Substitutions in a Nanobody Modelled Against a Gluconate 2-Dehydrogenase Subunit 3 Family Protein

The target was a gluconate 2-dehydrogenase subunit 3 family protein from Actinomycetes.

Target sequence: MEKSLRPFLESIADRVFPPDELGPGGCDIGAAEYVRRRLAGPRSADRLAVAALQDHLDASAREHWGAPFCDVGAPHQERLIEAILADDAQADVETVATLRLLIDMTVEGLFADPGHGGNRNEAGWRLLAGMAYPPRAR

Starting nanobody, numbered sequentially along the chain: QVQLVQSGGGLVQAGGSLRLSCAASVRVSSILIMGWYRQAPGKQRELVADITSGGSTAYADSGKGRFTISRDNAKNTVYLQMNRLKPEDTAVYYCHALLLLPGSRGAWGQGTQVTVSS

Co-folded model of the target and the binder:
């Protein structure tokens, strides 16, 4: 039985657009649900690739930090993602390509029509307009 | 298979310094994350410091400000500089290489003893 992608997609969403005390992150905006819907389909090659990426990141996180990817915390998740995307780490082209695809779909989920599961309450559009989301700098 | 050979370590007085080395049989820049772990008698092995393929470093609270991890790509070697050593730093230190190959296990160095006397 296939592992749920939801916790993984939610973690990725919050790495692409992190939450803070002043505003929602990508998960709360709905980017993970948008991606989940984009991946729907029993034989989608993209869904299978993302599931394999999840398994790989879980194994890597367990080996290095002793916990699955979703449980190692934001700084460790960010460092693992950045390490995979670095040119010097390109031992597995398919893993890098799948991670880039997932990030691209997540960004789409921030700004797509809310009817597709993301951009909840038009939060992403308000960020583009510069009207609703205060700067996180002090 | 990746092989890691450690050197450095030994006995040092509190307040002293040591530098540990870990030489890899592959390019260190192709290793996803290189880490230093330590294990004191009767305790769980713990991560002390790591460095990613992109050069980002992180440190456990126990060594933050005293320990520095670095790498030399030309020598395929990662270093752990340990300053202001305390008796609590006494442990066997291991280097570890996390690989980006599906289904592949990482590699561990053989371990080196660090003993800090008061």
């Amino acid at each position: 039985m296939e592992k749920s992608l939801r916790p993984f997609l939610e973690s990725i969403a919050d790495r692409v657009f992190p939450p803070d005390e002043l505003g929602p992150g990508g998960c709360d905006i709905g980017a993970a649900e948008y991606v989940r819907r984009r991946l729907a389909g029993p034989r989608s090659a993209d869904r299978l690739a993302v599931a394999a990426l999840q398994d790989h990141l879980d194994a890597s996180a367990r080996e290095h930090w002793g916990a699955p990817f979703c449980d190692v915390g934001a700084p460790h998740q960010e460092r693992l993602i950045e390490a995979i995307l670095a040119d010097d780490a390109q031992a597995d082209v398919e893993t890098v390509a799948t991670l880039r695809l997932l990030i691209d779909m997540t960004v789409e989920g921030l700004f797509a029509d809310p009817g597709h599961g993301g951009n909840r309450n038009e939060a992403g559009w308000r960020l583009l307009a510069g009207m609703a989301y205060p700067p996180r700098a002090r | 298979q990746v092989q890691l050979v450690q050197s450095g370590g030994g006995l040092v007085q509190a307040g002293g310094s040591l530098r540990l080395s870990c030489a890899a049989s592959v390019r260190v820049s192709s290793i996803l994350i290189m880490g230093w772990y330590r294990q004191a008698p009767g305790k769980q092995r713990e991560l002390v410091a790591d460095i990613t393929s992109g050069g980002s470093t992180a440190y456990a609270d126990s060594g933050k400000g005293r320990f520095t991890i670095s790498r030399d790509n030309a020598k395929n070697t990662v270093y752990l500089q340990m300053n202001r050593l305390k008796p609590e730093d006494t442990a066997v230190y291991y280097c570890h290489a996390l690989l980006l190959l599906p289904g592949s296990r990482g590699a561990w160095g053989q371990g080196t003893q660090v003993t800090v006397s008061s």

All structures and binding outcomes here came from prediction, and none was measured.

The first step, I51V+L100F, outperformed the starting nanobody in silico. In CDR3, L100 had rested against target H56 and I84. The larger phenylalanine kept both partners and also reached target D87, D92, T95 and V96, bridging helical and loop residues. In CDR2, valine at 51 only grazed target R79, as isoleucine had. Elsewhere, binder R105 settled against target E63, while binder L32 lost target L80. The ring's wider reach was the likelier source of the gain, although this step could not separate the substitutions. Both were carried forward, and this design became the reference.

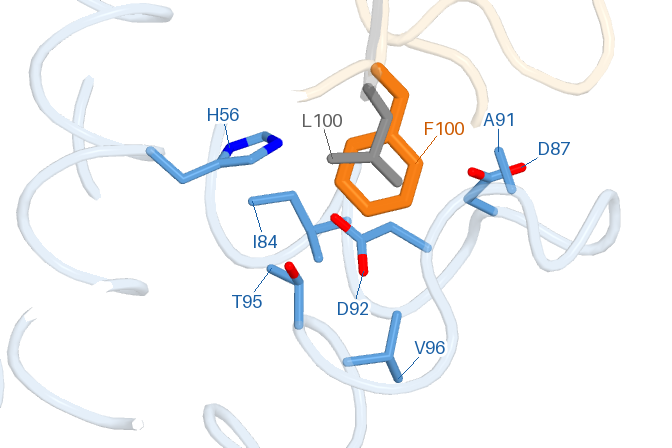
L100F with target H56, I84, D87, D92, T95 and V96, showing the old side chain in gray, the new one in orange and target residues in blue. The close-ups each come from a single predicted structure, whose polar contacts are dashed; some don't hold up in repeat predictions, and the text doesn't count them.

The second step, S30I+S53F, was strongly disfavored by the calculation. S30 in CDR1 had lain lightly against target loop residues D87, A89 and A91, and S53 in CDR2 had hydrogen-bonded to the backbone of target A83. With both serines replaced by bulky hydrophobic residues, no reliable complex was predicted. Crowding or the loss of a hydroxyl could have been responsible, at either position.

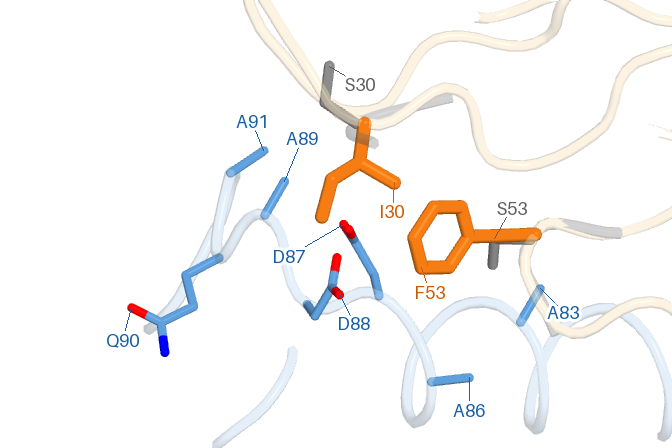
S30I+S53F laid onto the reference pose, near target A83, D87, A89 and A91.

D50N+S56G, both in CDR2, was predicted to be neutral. D50 had formed a salt bridge with target R79 and had packed against and hydrogen-bonded to target H64, while binder S56 had also hydrogen-bonded to R79. The variant docked differently, with N50 bonded to the backbone of target F111 and G56 making no consistent contact. The tie therefore compared different binding modes and did not show that the original bonds were dispensable. The reference was kept.

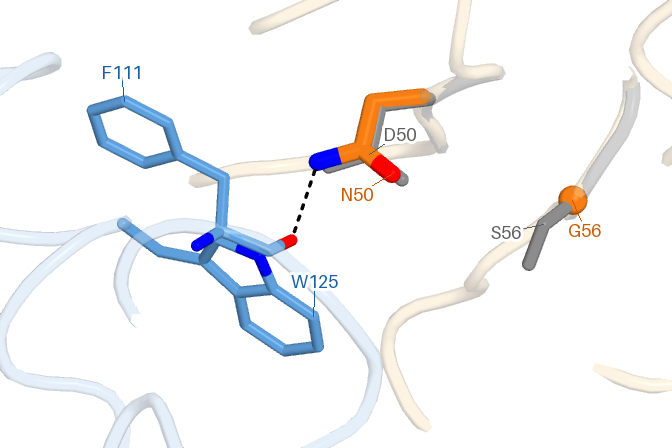
D50N+S56G near target F111 and W125, with the old binder laid onto the new pose.

In the next step, S53I was predicted to diminish binding sharply. The serine's hydrogen bond to the backbone of target A83 gave way to a model with no dependable placement of the nanobody. Isoleucine is branched and lacks a hydroxyl, and the result suggested that a large nonpolar group fitted poorly so close to the target helix. That reading also suited the earlier variant containing S53F.

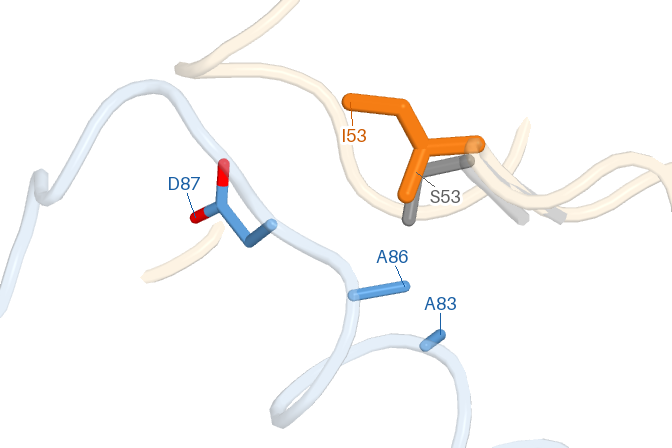
S53I laid onto the reference pose, beside target A83, A86 and D87.

V51P+A58S underperformed badly in silico. Both CDR2 residues had only brushed target R79, yet the variant had no convincing docked structure, so lost contacts explained little. Proline removes a backbone amide hydrogen and restricts the chain, and it may have distorted the segment carrying binder D50 and T52. A contribution from A58S could not be excluded.

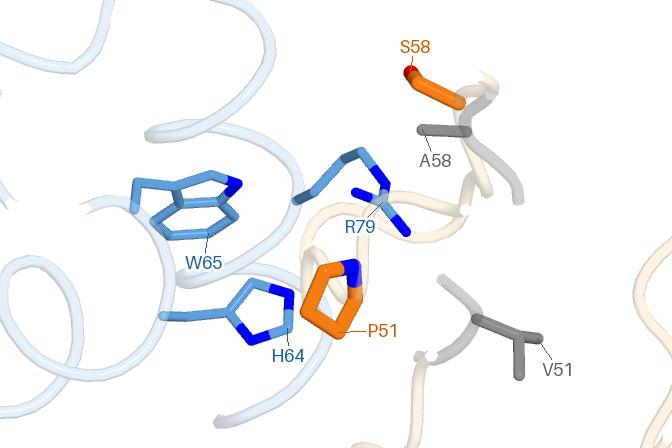
V51P+A58S laid onto the reference pose, with target H64, W65 and R79.

The calculation heavily disfavored G106T. This CDR3 glycine made only light contact with target E63 in the reference, although its backbone had hydrogen-bonded to E63 in the starting design. With threonine, the complex could not be modelled with confidence. Glycine permits close approaches and backbone angles that a branched residue resists, and either property may have mattered here.

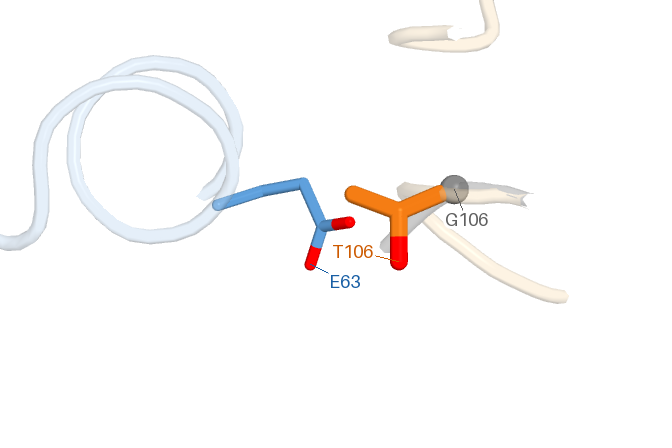
G106T laid onto the reference pose, next to target E63.

H96E was predicted to be severely deleterious. Binder H96, at the base of CDR3, had packed against target E63 and hydrogen-bonded to it, whereas the glutamate variant found no reliable position on the target. Histidine can donate a hydrogen bond to a carboxylate. A second carboxylate normally cannot, and it probably added charge repulsion as well.

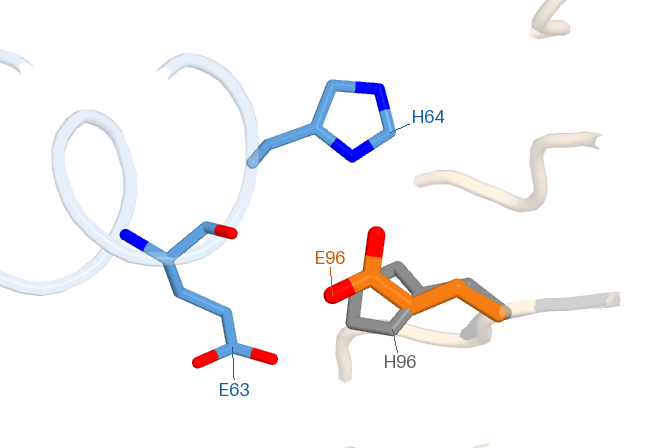
H96E laid onto the reference pose, facing target E63 and H64.

L101I underperformed the reference in silico. The CDR3 leucine had no persistent partner on the target, and isoleucine gained only a glancing contact with target H56. The contacts did not account for the decline, though branching nearer the backbone may have altered the loop beside binder F100. Leucine was retained.

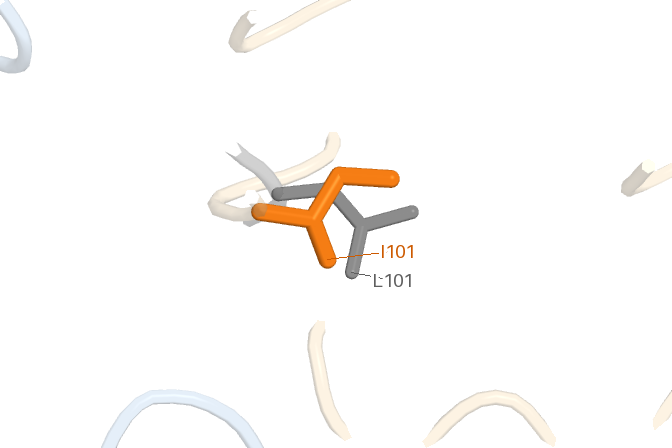
L101I, with no target residue close enough to be drawn.

S30R+F100L was predicted to diminish binding greatly, and it yielded no trustworthy complex. It removed the ring that had spread from target H56 and I84 to T95 and V96, and it put a long, charged side chain where S30 had skimmed the target loop around D87. Leucine at 100 had been compatible with docking in the starting design, which cast suspicion on the arginine or on the combination.

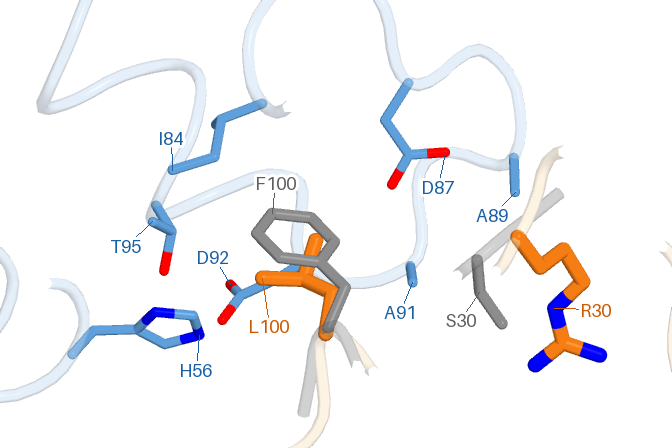
S30R+F100L laid onto the reference pose, with target H56, I84, D87, A89, A91, D92 and T95.

F100E+G106N was also strongly disfavored by the calculation, with no credible docking. Glutamate brought a negative charge to a site bordered by target D87 and D92, where phenylalanine had packed without any charge penalty. Asparagine replaced the glycine near target E63, where threonine had already fared poorly. Either substitution could plausibly have disrupted the interface.

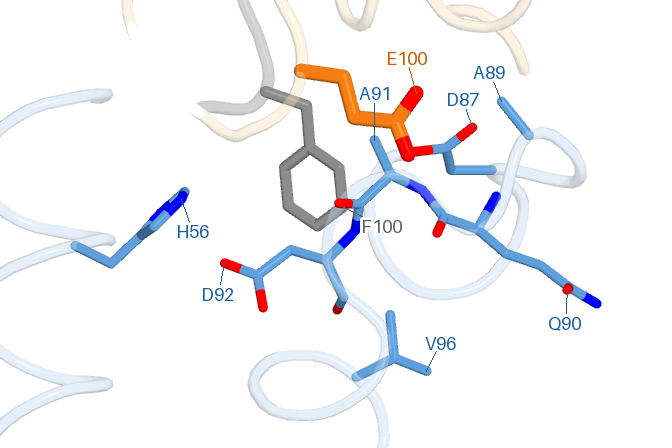
F100E laid onto the reference pose, among target H56, D87, A91, D92 and V96.

G54T was predicted to boost binding. The CDR2 glycine had scarcely reached target A86, whereas threonine packed against target E82 on the helix. Binder S30 gained a hydrogen bond to target D87 and binder P102 packed against target D92, while binder S53 lost its bond to A83. A small polar side chain apparently used vacant space beside the glutamate, and the accompanying shifts may have helped. Since the S53 bond proved expendable, bulk became the better explanation for the earlier losses at that position. G54T joined the reference.

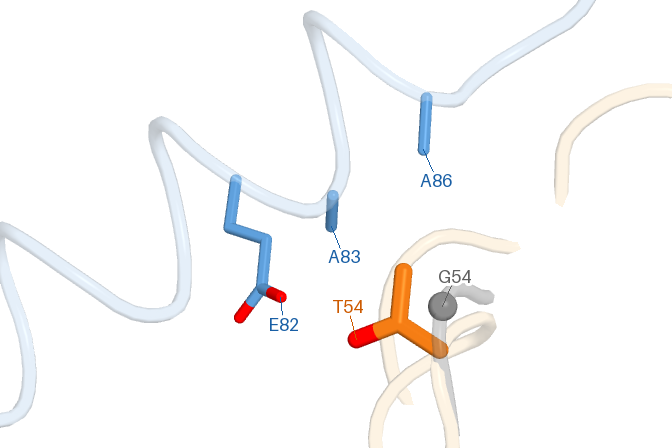
G54T beside target E82, A83 and A86.

F100S was predicted to be neutral. The ring's broad packing disappeared, but the backbone of S100 hydrogen-bonded to target H56, and binder P102 came to rest against the same histidine. These new interactions may have compensated, suggesting that the loop had more than one way to engage this patch. With no gain from the exchange, the reference kept phenylalanine.

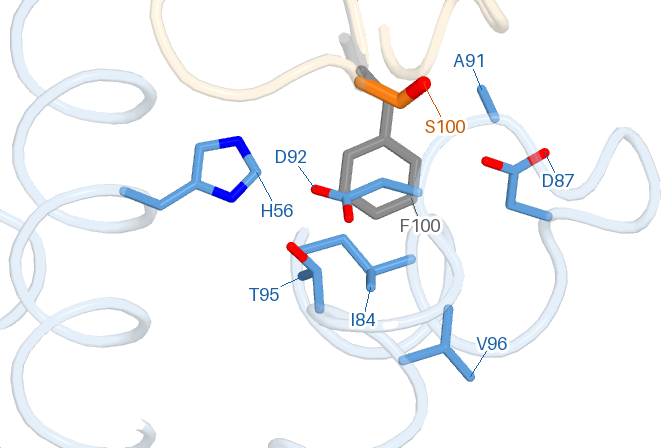
F100S with target H56, I84, D87, A91, D92, T95 and V96.

The calculation favored S104G. This CDR3 serine had made no lasting target contact, while glycine lay lightly against target H56, A59, S60 and E63. In CDR2, T54 gained a hydrogen bond to target E82 and S56 packed against target R79, although binder P102 lost its packing on target D92. Removing the side chain may have let CDR3 settle closer to the helix, with small adjustments across the interface. The variant became the reference.

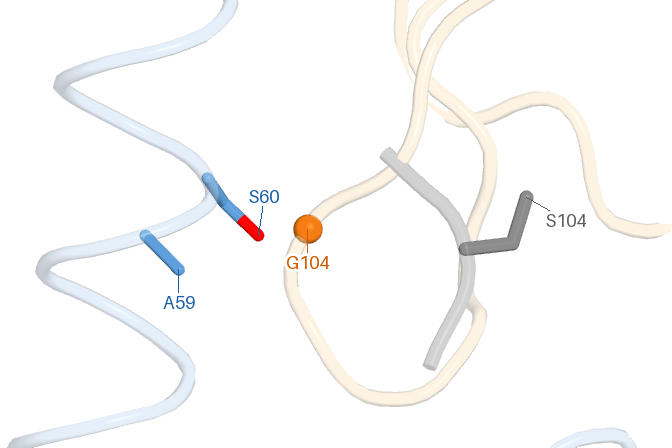
S104G near target A59 and S60, with the old binder laid onto the new pose.

F100L, now made alone, was predicted to be deleterious. Phenylalanine had covered target H56, I84, D87, A91, D92, T95 and V96, but leucine packed only against D87 and D92. Binder L47 gained contact with target H64, yet the T54 hydrogen bond to E82 and the S56 packing on R79 were lost. Leucine seemed to offer neither the ring's coverage nor the backbone bond seen with serine. This supported L100F as the useful substitution in the first step.

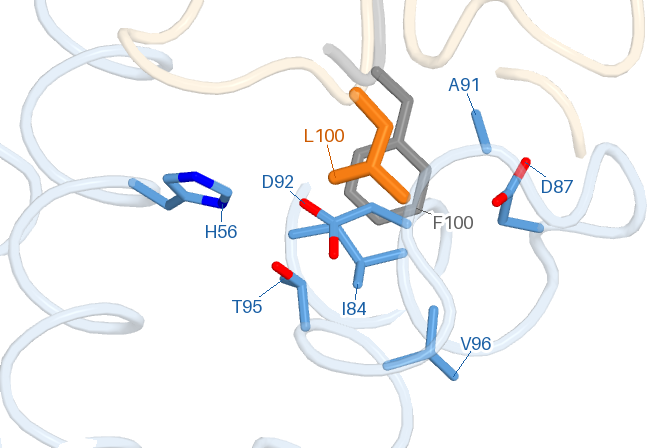
F100L with target H56, I84, D87, A91, D92, T95 and V96.

L32F+I33T, in CDR1, fell far short of the reference in silico and gave no reliable complex. L32 had packed against target A83 and I84, and I33 against target H64 and W65, so aliphatic side chains had covered a largely nonpolar surface. Phenylalanine may have been too large for the first site, or threonine too small and polar for the second. The step did not distinguish these possibilities.

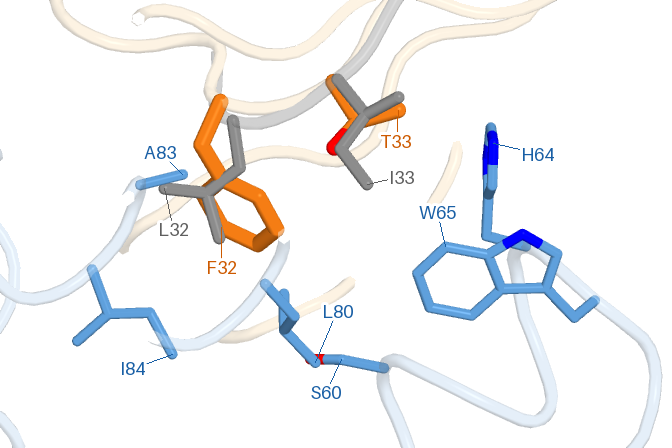
L32F+I33T laid onto the reference pose, with target H64, W65, L80, A83 and I84.

F100W was disfavored by the calculation. Tryptophan kept target H56, I84, A91 and T95 and reached L57 and Q90, but it gave up D87, D92 and V96. Binder L32 and L47 gained packing on target L80 and H64, respectively, while T54 lost its hydrogen bond to target E82. The larger ring evidently sat differently, and its new contacts did not seem to repay those it displaced.

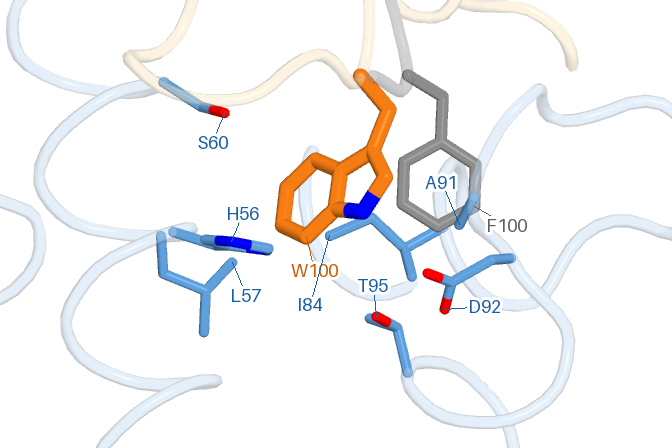
F100W with target H56, L57, I84, A91, D92 and T95.

S56R was predicted to weaken binding drastically. Binder S56 had packed against target R79 and hydrogen-bonded to it through both backbone and side chain. With arginine there, no dependable complex emerged. A long cationic side chain probably crowded and repelled R79, which was also the salt-bridge partner of binder D50. The reference stood.

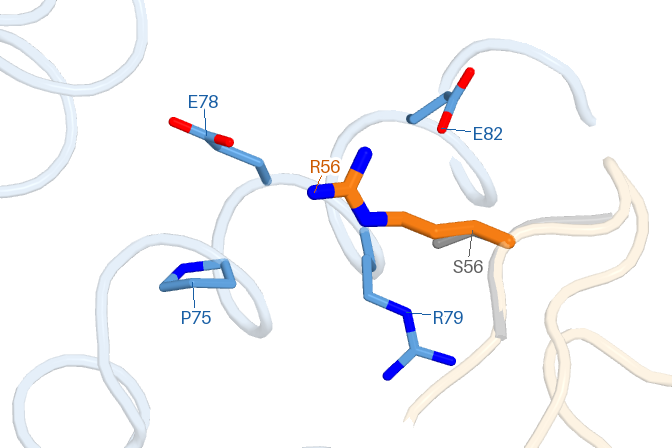
S56R laid onto the reference pose, near target P75, E78, R79 and E82.

The best design overall carried I51V+G54T+L100F+S104G. It far outperformed the starting nanobody in silico, and its interface was modelled with confidence.

Final sequence: QVQLVQSGGGLVQAGGSLRLSCAASVRVSSILIMGWYRQAPGKQRELVADVTSTGSTAYADSGKGRFTISRDNAKNTVYLQMNRLKPEDTAVYYCHALLFLPGGRGAWGQGTQVTVSS

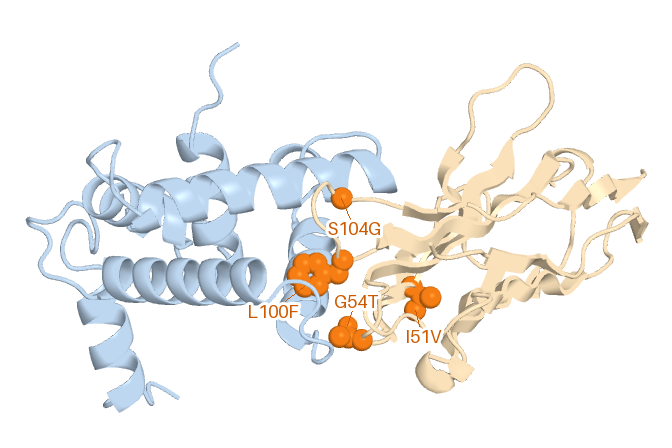
The whole final complex, with the target in pale blue, the binder in pale orange and side chains that differ from the start as orange spheres.

The predictions favored a binder that paired polar residues with the target's helical E63, H64 and R79. Binder H96 and the G106 backbone hydrogen-bonded to E63, framework Y37 and CDR2 D50 bonded to H64, and D50 and S56 held R79. Small hydroxyl side chains suited the acidic residues nearby, with T54 on target E82 and S30 on target D87. Aliphatic residues supplied packing, with L32 on target A83 and I84, I33 on H64 and W65, and L98 on S60 and E63.

In CDR3, the calculations preferred phenylalanine at 100 to leucine or tryptophan for the patch spanning target H56, I84 and D87 to V96, although serine did about as well through different contacts. They also preferred glycine at 104 and 106, and leucine at 101, whose backbone bonded to target H56 in the final model. The clearest things to avoid were like charges facing target E63 or R79, a bulky hydrophobic residue at binder 53, and threonine at 106. Larger residues at 30, proline at 51, glutamate at 100 and changes at 32 and 33 were disfavored only within pairs, so their individual predicted costs remained uncertain.